The target is an integrase SAM-like N-terminal domain-containing protein from Planctomycetota. Its site combines helical surfaces with loop segments and mixes aromatic, aliphatic and charged side chains.

Target sequence: MLNIPAALFTKYSLLLNKKSVPNSLHNNYKKWLRYYLDFCHKYCHGYAERESLKHFMIKLHEKNLSLAMQKEAARAVEFYYEMLGNNPHPVPLPEGEGSIGSHLPVRREG

Starting antibody Fv: VH: EVKLQESGPSLVKPSQTLSLTCSVTGDSDTDAPWSWIRQFPGNRLEYMGFVDSKRMTYYNPSLKSRISITRDTSKNQYYLDLNSVTTEDTAVYYCANNNMKYWGQGTTVTVSS VL: DIELTQSPATLSVTPGNSVSISCRASQSLLSPIGKNMLFWYQQKSHESPRLLIKYASTLESGIPSRFSGSGSGTDFTLSINSVETEDLAVYFCQQRLNRTRTFGGGTKLEIK

The two are predicted to dock like this:
């Protein structure tokens, strides 16, 4: 069981409030976020990488969780990515070979 | 406690596929991912990717679509295929466990005509 | 992508003296679990890498206490107090914040 900083859950709760998530659901969403982070830590998946959610959902399916619980877990992790400001372009190192000269510096959270 | 051993050819010609096997003995976590790493002449290390217990993979983008990592759980073996090799793929190839504490001894692969 | 820059590239030391090796990340390695996802390895000639330090500052079991790690965010240091002749090796940092698991370029420690 990971010792997750309280500051993370405080920031997460602020996002949930901003998205008008009922307070009665906040504890469930925080529990799912903890399970997701524990999973990423144990299996060496990137915490903020969206592909990690696919692996997590496979694990939940193996545990025979109901479809409703699986959907709730996915929603909780999607809120976490939104809290991080995850943008389709978090670290765009690689596009040197594309004809990207277009222009715009991509706004990135990195 | 856990022993890893890489095996495969030491010499591969350009444009061919490099195929390596990692054999794992001892008490291992078959639910965890297993990794491949390579080390170029001059010591630079590159993490290549992993395969997990559900055969889901991660591949380093630097290898693009040339890499395939697979597993055979009944044999406790993990495989690396690297297509269309060039002399720049000459390296020592390692497999490693999930937390990258246990590494194999490495196998040297030279790509040369 | 996350880049790691190690310095110096090569370091010479007389046994008994202390050294420090720097690793700088292109972005913060602090994870949501409150740990800096930076790891240190030692590689002696003709051997595979040996894990020394986990999470920037946690000494791996069986590693001599003269090794220590420090730093957070983007700046990290491996320290060796009272270097011994068996410490002749190349030292690498590695990030595990994302799955590319980037290594630094290495620092070669030579013994005078």
């Amino acid at each position: 069981m990971l010792n997750i900083p309280a500051a993370l859950f405080t920031k997460y709760s602020l996002l949930l409030n901003k998205k008008s998530v009922p307070n009665s659901l906040h504890n469930n969403y925080k529990k799912w976020l903890r399970y997701y982070l524990d999973f990423c830590h144990k299996y060496c998946h990137g915490y903020a990488e969206r592909e990690s959610l696919k692996h997590f959902m496979i694990k939940l399916h193996e545990k025979n969780l109901s479809l409703a619980m699986q959907k709730e877990a996915a929603r909780a992790v999607e809120f976490y990515y939104e809290m991080l400001g995850n943008n389709p372009h978090p670290v765009p190192l690689p596009e040197g070979e594309g004809s990207i000269g277009s222009h715009l510096p991509v706004r990135r959270e990195g | 406690e856990v022993k890893l051993q890489e095996s495969g050819p030491s010499l591969v010609k350009p444009s061919q596929t490099l195929s390596l096997t990692c054999s794992v003995t001892g008490d291992s976590d078959t639910d965890a991912p297993w990794s491949w790493i390579r080390q170029f002449p001059g010591n630079r290390l590159e993490y290549m990717g992993f395969v997990d217990s559900k055969r889901m993979t991660y591949y380093n983008p630097s290898l693009k679509s040339r890499i395939s990592i697979t597993r055979d759980t009944s044999k406790n073996q993990y495989y690396l295929d690297l297509n269309s090799v060039t002399t720049e793929d000459t390296a020592v190839y390692y497999c490693a466990n999930n937390n990258m504490k246990y590494w194999g001894q490495g196998t040297t692969v030279t790509v040369s005509s | 992508d996350i880049e790691l820059t190690q310095s110096p590239a090569t370091l010479s030391v007389t046994p008994g003296n202390s050294v420090s090796i720097s690793c700088r990340a292109s972005q913060s390695l602090l994870s949501p679990i409150g740990k800096n996802m930076l790891f240190w390895y030692q590689q002696k000639s003709h051997e595979s890498p040996r894990l020394l330090i986990k999470y920037a500052s946690t000494l791996e079991s069986g590693i001599p206490s003269r090794f220590s790690g420090s730093g957070s965010g983007t700046d990290f240091t491996l320290s060796i107090n009272s270097v011994e002749t068996e410490d002749l090796a190349v030292y690498f940092c590695q990030q595990r914040l994302n799955r590319t698991r980037t290594f630094g370029g290495g620092t070669k420690l030579e013994i005078k």

Numbering is sequential along each chain. H: and L: mark the binder's heavy and light chains, and unprefixed residues belong to the target. All structures and binding changes are computational predictions, not observations. Each mutant is compared with the parent sequence, the best design up to that point.

## Mutant L:R99P

L:Arg99, in CDR-L3, packs against His45, Glu49 and Glu51, and holds Glu49 through a salt bridge and a backbone hydrogen bond. With L:R99P, the binder is predicted to bind about as well as before. The pose shifts, proline only grazes Cys44, Gly46 and Glu49, and L:Asn98 loses its packing against Glu49. The salt bridge appears dispensable.

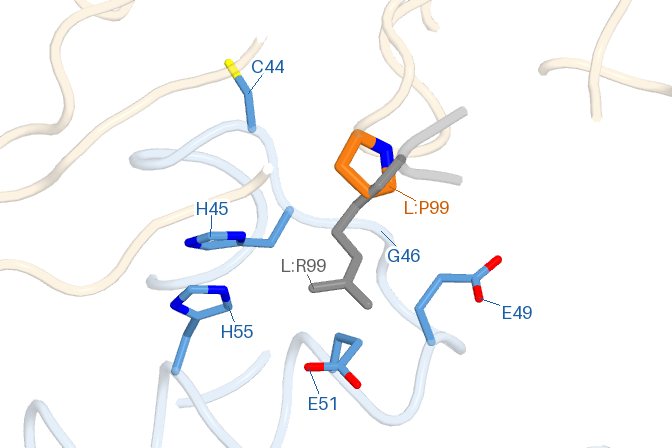
L:R99P near Cys44, His45, Gly46 and Glu49, with the old side chain gray, the new one orange and target residues blue. Dashes in these pictures mark polar contacts in a single prediction; the text follows the consensus of the predictions, so the two can differ.

## Mutant L:R99K

L:R99K replaces the same arginine, the partner of Glu49, with another long cation. The mutation is expected to weaken the complex. No reliable pose emerges, so the cause is uncertain, but positive charge alone seems insufficient here.

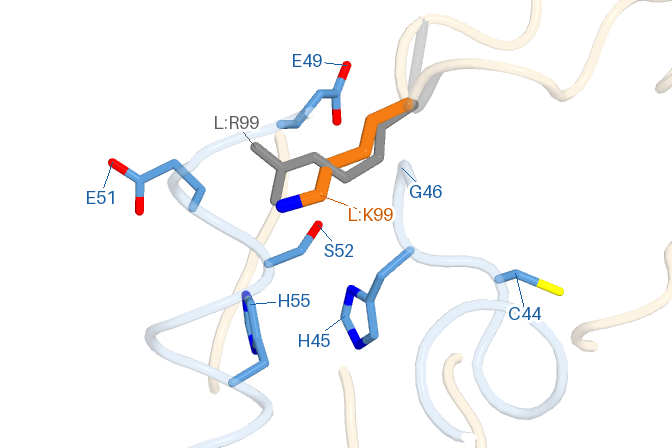
L:R99K laid onto the parent pose, near His45, Glu49 and Glu51.

## Mutant L:R99Q

L:R99Q puts a neutral amide in place of the arginine that spans His45, Glu49 and Glu51. The predicted consequence is preserved binding. Glutamine hydrogen-bonds to His45, while H:Ala32 and H:Asn98 gain packing against Tyr43, and H:Phe50 against His55. These gains may offset the lost Glu49 contacts.

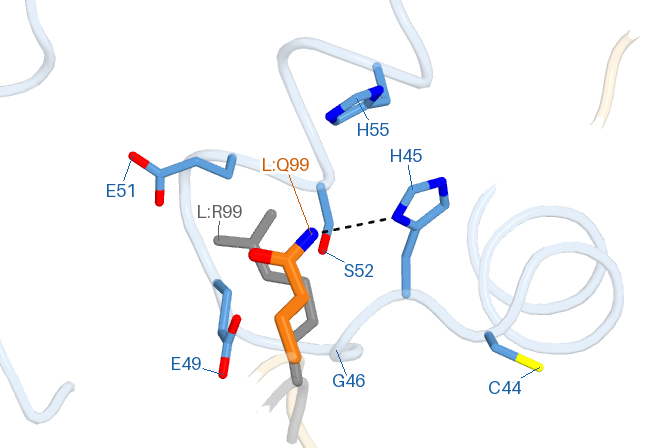
L:R99Q near His45, Glu49 and Glu51.

## Mutant L:R99S

L:R99S exchanges the salt-bridging arginine for a short hydroxyl side chain. In the model, the binder ends up binding better. Serine keeps the backbone hydrogen bond to Glu49 and adds hydrogen bonds to Glu49 and the Gly46 backbone. A small polar group probably fits this target loop more closely than a long, flexible one. The mutation joins the parent sequence.

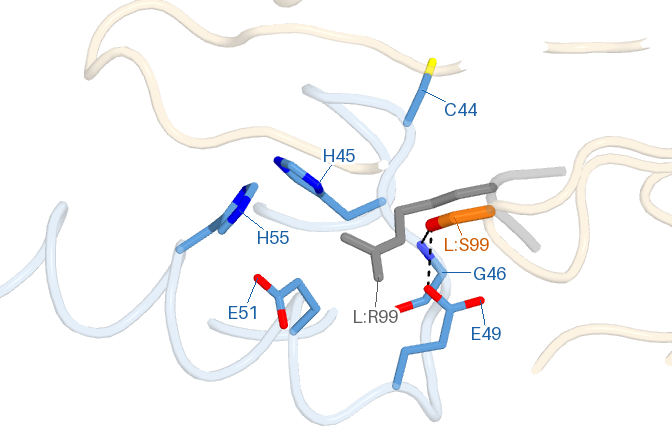
L:R99S near His45, Gly46 and Glu49.

## Mutant H:N99K

H:Asn99, in CDR-H3, has no steady contact with the target. H:N99K is expected to strengthen the complex. Lysine hydrogen-bonds to the His41 backbone, probably because its length brings a donor within reach of a carbonyl near the end of the helix. This mutation is also carried forward.

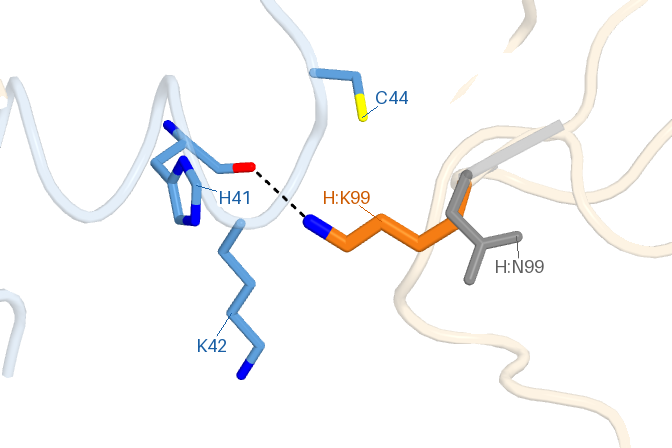
H:N99K near His41, Lys42 and Cys44.

## Mutant H:T57V

H:Thr57, in CDR-H2, hydrogen-bonds to His55 through its backbone. The computed effect of H:T57V is weakened binding. The pose shifts, and valine retains only a marginal contact with His55. Since the two residues are similar in shape, the threonine hydroxyl may help position the backbone for that bond.

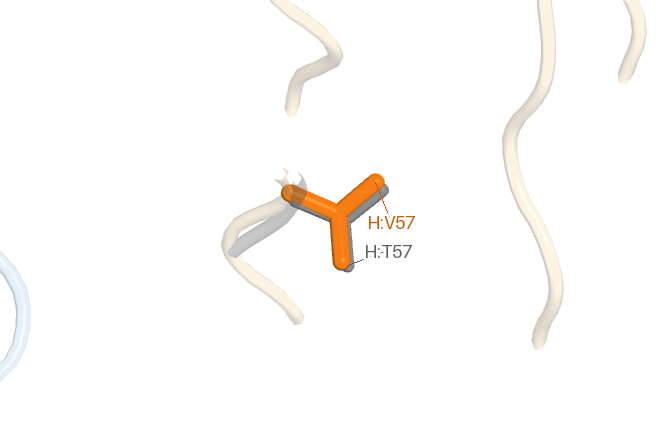
H:T57V with the parent laid onto the mutant pose, and no target residue close enough to be drawn.

## Mutant L:S99T

L:Ser99 hydrogen-bonds to Glu49 and the Gly46 backbone. With the added methyl group of L:S99T, the binder is predicted to bind worse. Threonine keeps the Glu49 bonds and packs against His45 and Glu49, but loses the bond to Gly46. Branching probably disturbs the hydroxyl's placement, and the added packing does not compensate.

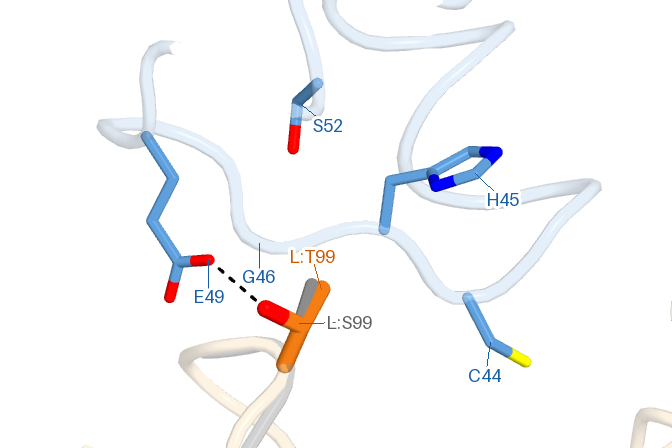
L:S99T near His45, Gly46 and Glu49, with the parent laid onto the mutant pose.

## Mutant L:I33V

L:Ile33, in CDR-L1, lies against Leu2, His41 and Tyr47. L:I33V is expected to leave the complex about as stable. The pose shifts, and valine keeps Leu2 and Tyr47 but loses His41, suggesting that a shorter hydrophobic side chain suffices. The parent sequence retains isoleucine.

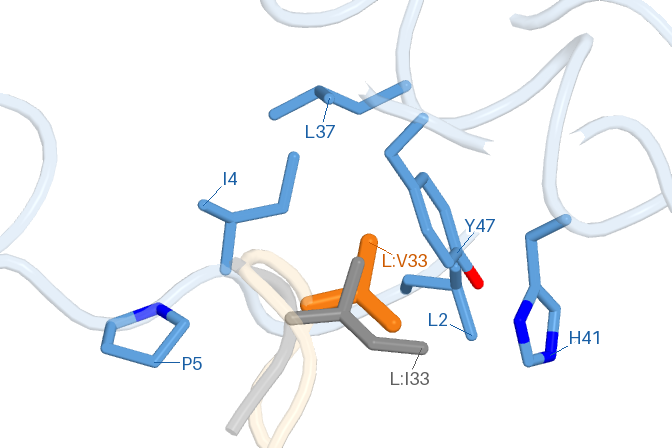
L:I33V near Leu2, His41 and Tyr47.

## Mutant L:S31Y

L:Ser31, also in CDR-L1, rests against Tyr47. The predicted consequence of L:S31Y is greatly weakened binding. The model settles on no dependable pose, and a plausible reason is that an aromatic ring lacks room beside Tyr47.

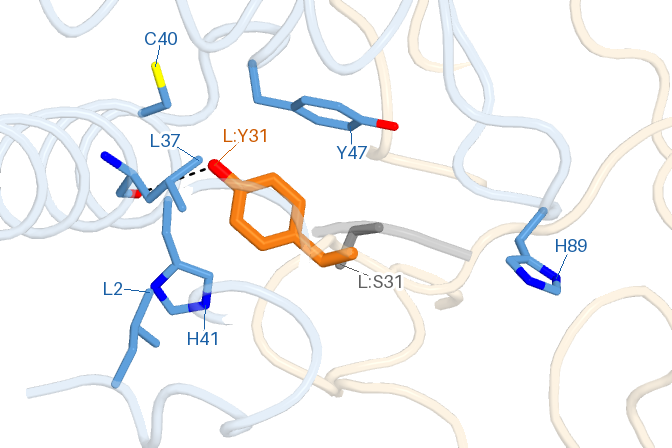
L:S31Y near Leu37, His41 and Tyr47.

## Mutant L:N98R

L:Asn98, in CDR-L3, makes only glancing contact with Gly46 and Glu49. With L:N98R, the binder is computed to bind far better. Arginine touches the same residues just as lightly, and H:Tyr58 gains packing against Glu51. These contacts do not explain so large a change, although longer-range attraction to Glu49 may contribute. The mutant becomes the parent sequence.

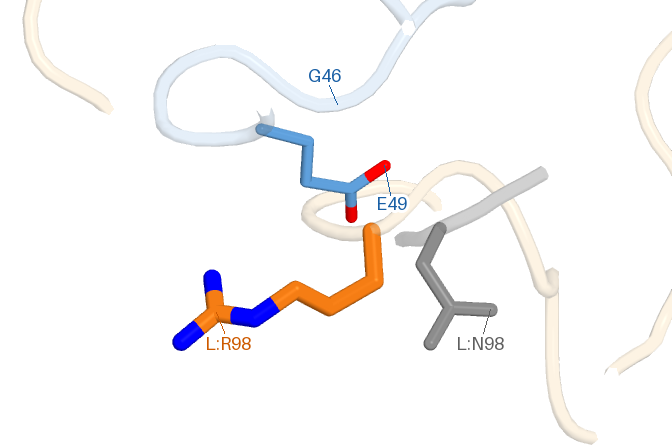
L:N98R near Gly46 and Glu49.

## Mutant H:N98V

H:Asn98, in CDR-H3, hydrogen-bonds to the Lys42 backbone and packs against Tyr43. H:N98V is expected to weaken the complex. Valine loses both contacts and instead packs against Cys44, as does L:Arg101. Packing also disappears between H:Ala32 and Tyr43, H:Phe50 and His55, and H:Lys54 and Ile58. The amide's hydrogen bond, which a valine side chain cannot make, probably helps seat the heavy chain.

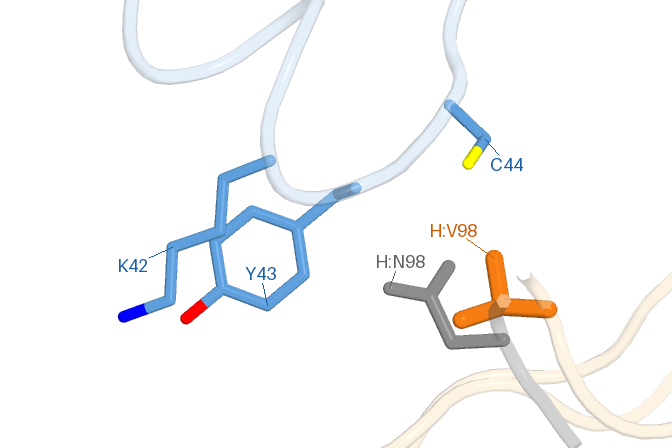
H:N98V near Lys42, Tyr43 and Cys44.

## Mutant H:D31Q

H:Asp31, in CDR-H1, brushes Tyr43 and Lys59. The modelled result of H:D31Q is weakened binding. Glutamine makes no steady contact and the pose shifts. H:Pro33 gains Cys44, but H:Ala32, H:Phe50 and H:Lys54 lose Tyr43, His55 and Ile58, respectively. Aspartate may contribute through attraction to Lys59 or by shaping its own loop.

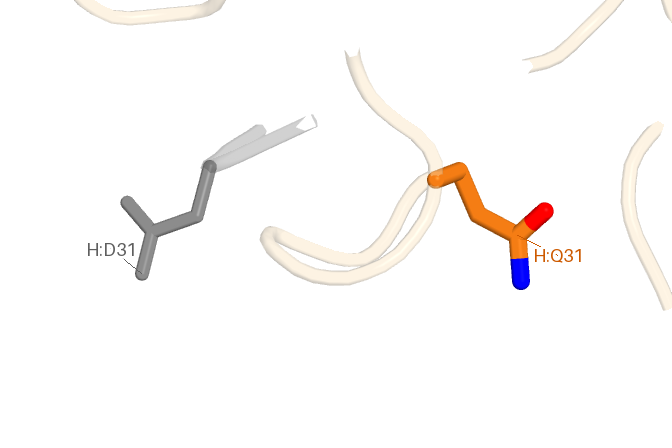
H:D31Q with the parent laid onto the mutant pose, and no target residue close enough to be drawn.

## Mutant L:P32K

L:Pro32, in CDR-L1, nestles among Leu8, Leu37, Tyr47 and Tyr80. With L:P32K, the binder is predicted to bind far worse. No well-defined pose results. Lysine likely suffers both from bringing a charge into a hydrophobic pocket and from removing proline's restraint on the loop.

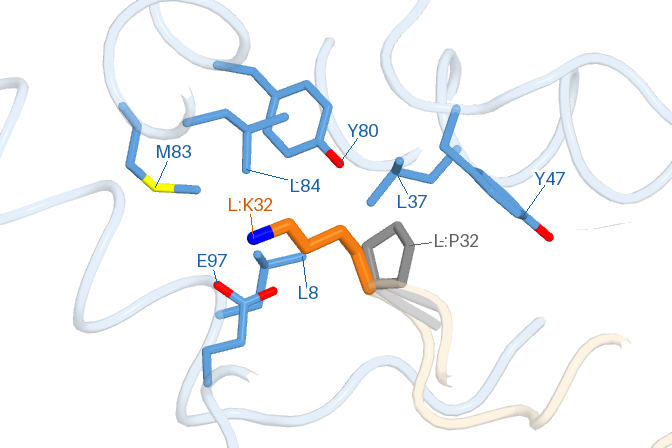
L:P32K laid onto the parent pose, near Leu8, Leu37, Tyr47 and Tyr80.

## Mutant L:S31W

L:S31W places an indole ring where serine meets Tyr47. The mutation is expected to weaken the complex greatly. As with tyrosine, the pose is unresolved, which supports the inference that this position has little room.

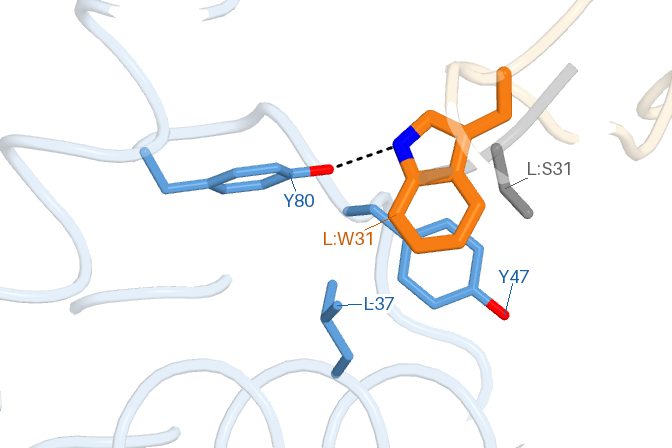
L:S31W near Leu37, Tyr47 and Tyr80.

## Mutant L:S99Y

L:S99Y replaces the serine that bonds to Gly46 and Glu49 with a phenol side chain. The predicted consequence is much weaker binding. Tyrosine hydrogen-bonds to His45 and Ser52, packs against His45, Glu49 and Glu51, and keeps the backbone bond to Glu49, but loses serine's other bonds.

The pose shifts, bringing H:Asn98 onto Cys44, L:Pro32 onto Leu84 and L:Arg98 onto Glu49, while H:Ala32, H:Thr57 and H:Tyr58 lose Tyr43, His55 and Glu51, respectively. The ring appears to make its contacts at the cost of displacing the heavy chain.

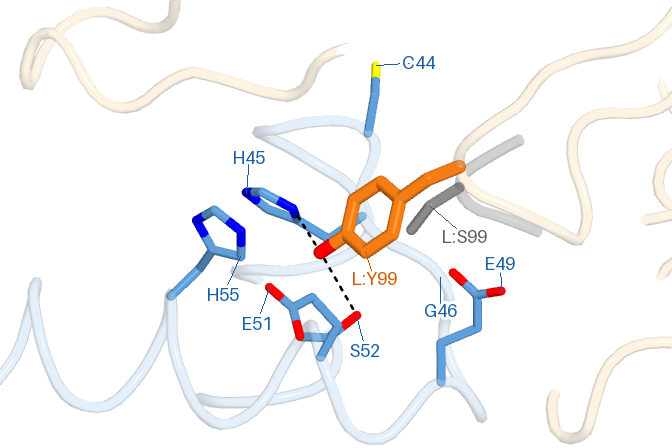
L:S99Y near His45, Glu49, Glu51 and Ser52.

## Mutant H:D31F

H:D31F substitutes an aromatic ring for the aspartate at the edge of Tyr43 and Lys59. In the model, the binder ends up binding worse. Phenylalanine finds no steady partner, and H:Tyr58 loses its packing against Glu51. Like glutamine, it is larger than aspartate and uncharged, so either property could be responsible.

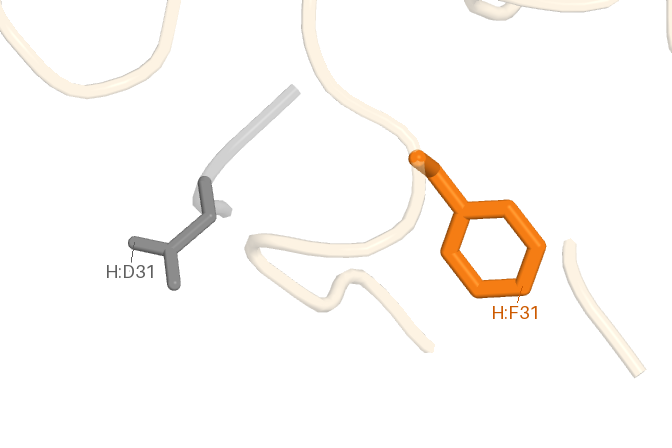
H:D31F with the parent laid onto the mutant pose, and no target residue close enough to be drawn.

## Mutant L:L30N

L:Leu30, in CDR-L1, makes only a faint contact with Pro94. L:L30N is expected to leave the complex essentially unchanged. Asparagine has no steady target contact, so the original one probably contributes little. The parent sequence retains leucine.

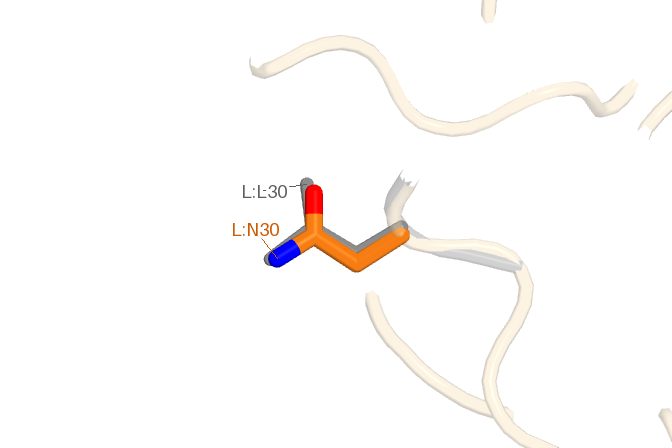
L:L30N with the parent laid onto the mutant pose, and no target residue close enough to be drawn.

## What the target favors

The best design carries H:N99K/L:N98R/L:R99S. It has a confidently modelled interface and is predicted to bind far better than the starting Fv.

Final sequence: VH: EVKLQESGPSLVKPSQTLSLTCSVTGDSDTDAPWSWIRQFPGNRLEYMGFVDSKRMTYYNPSLKSRISITRDTSKNQYYLDLNSVTTEDTAVYYCANNKMKYWGQGTTVTVSS VL: DIELTQSPATLSVTPGNSVSISCRASQSLLSPIGKNMLFWYQQKSHESPRLLIKYASTLESGIPSRFSGSGSGTDFTLSINSVETEDLAVYFCQQRLRSTRTFGGGTKLEIK

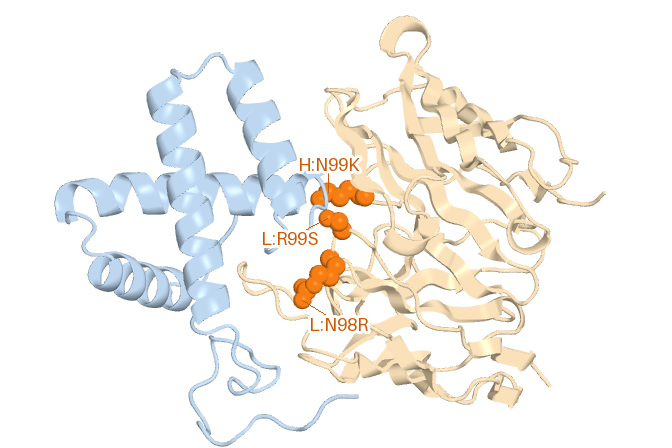
The final complex, with the target pale blue, the binder pale orange and side chains that differ from the start shown as orange spheres.

On the light chain, the predictions favor compact residues around Tyr47: a small side chain at L:31, proline at L:32 in the pocket of Leu8, Leu37, Tyr47 and Tyr80, and isoleucine or valine at L:33. At the Gly46–Glu49 loop, they favor serine's small, unbranched hydroxyl at L:99, with arginine beside it at L:98 for reasons that remain unclear.

On the heavy chain, they favor hydrogen-bond donors for the target backbone, with H:Asn98 reaching Lys42 and H:Lys99 reaching both His41 and Lys42 in the final model. They also favor keeping H:Thr57 at His55 and H:Asp31 near Lys59. H:Pro33, H:Phe50 and H:Met56 add packing across Tyr43, His45, His55 and Ile58, although these positions are untested.

The changes to avoid, according to the predictions, are aromatic rings at L:31 or L:99, lysine at L:32 or L:99, threonine in place of L:Ser99, valine at H:57 or H:98, and larger neutral residues at H:31.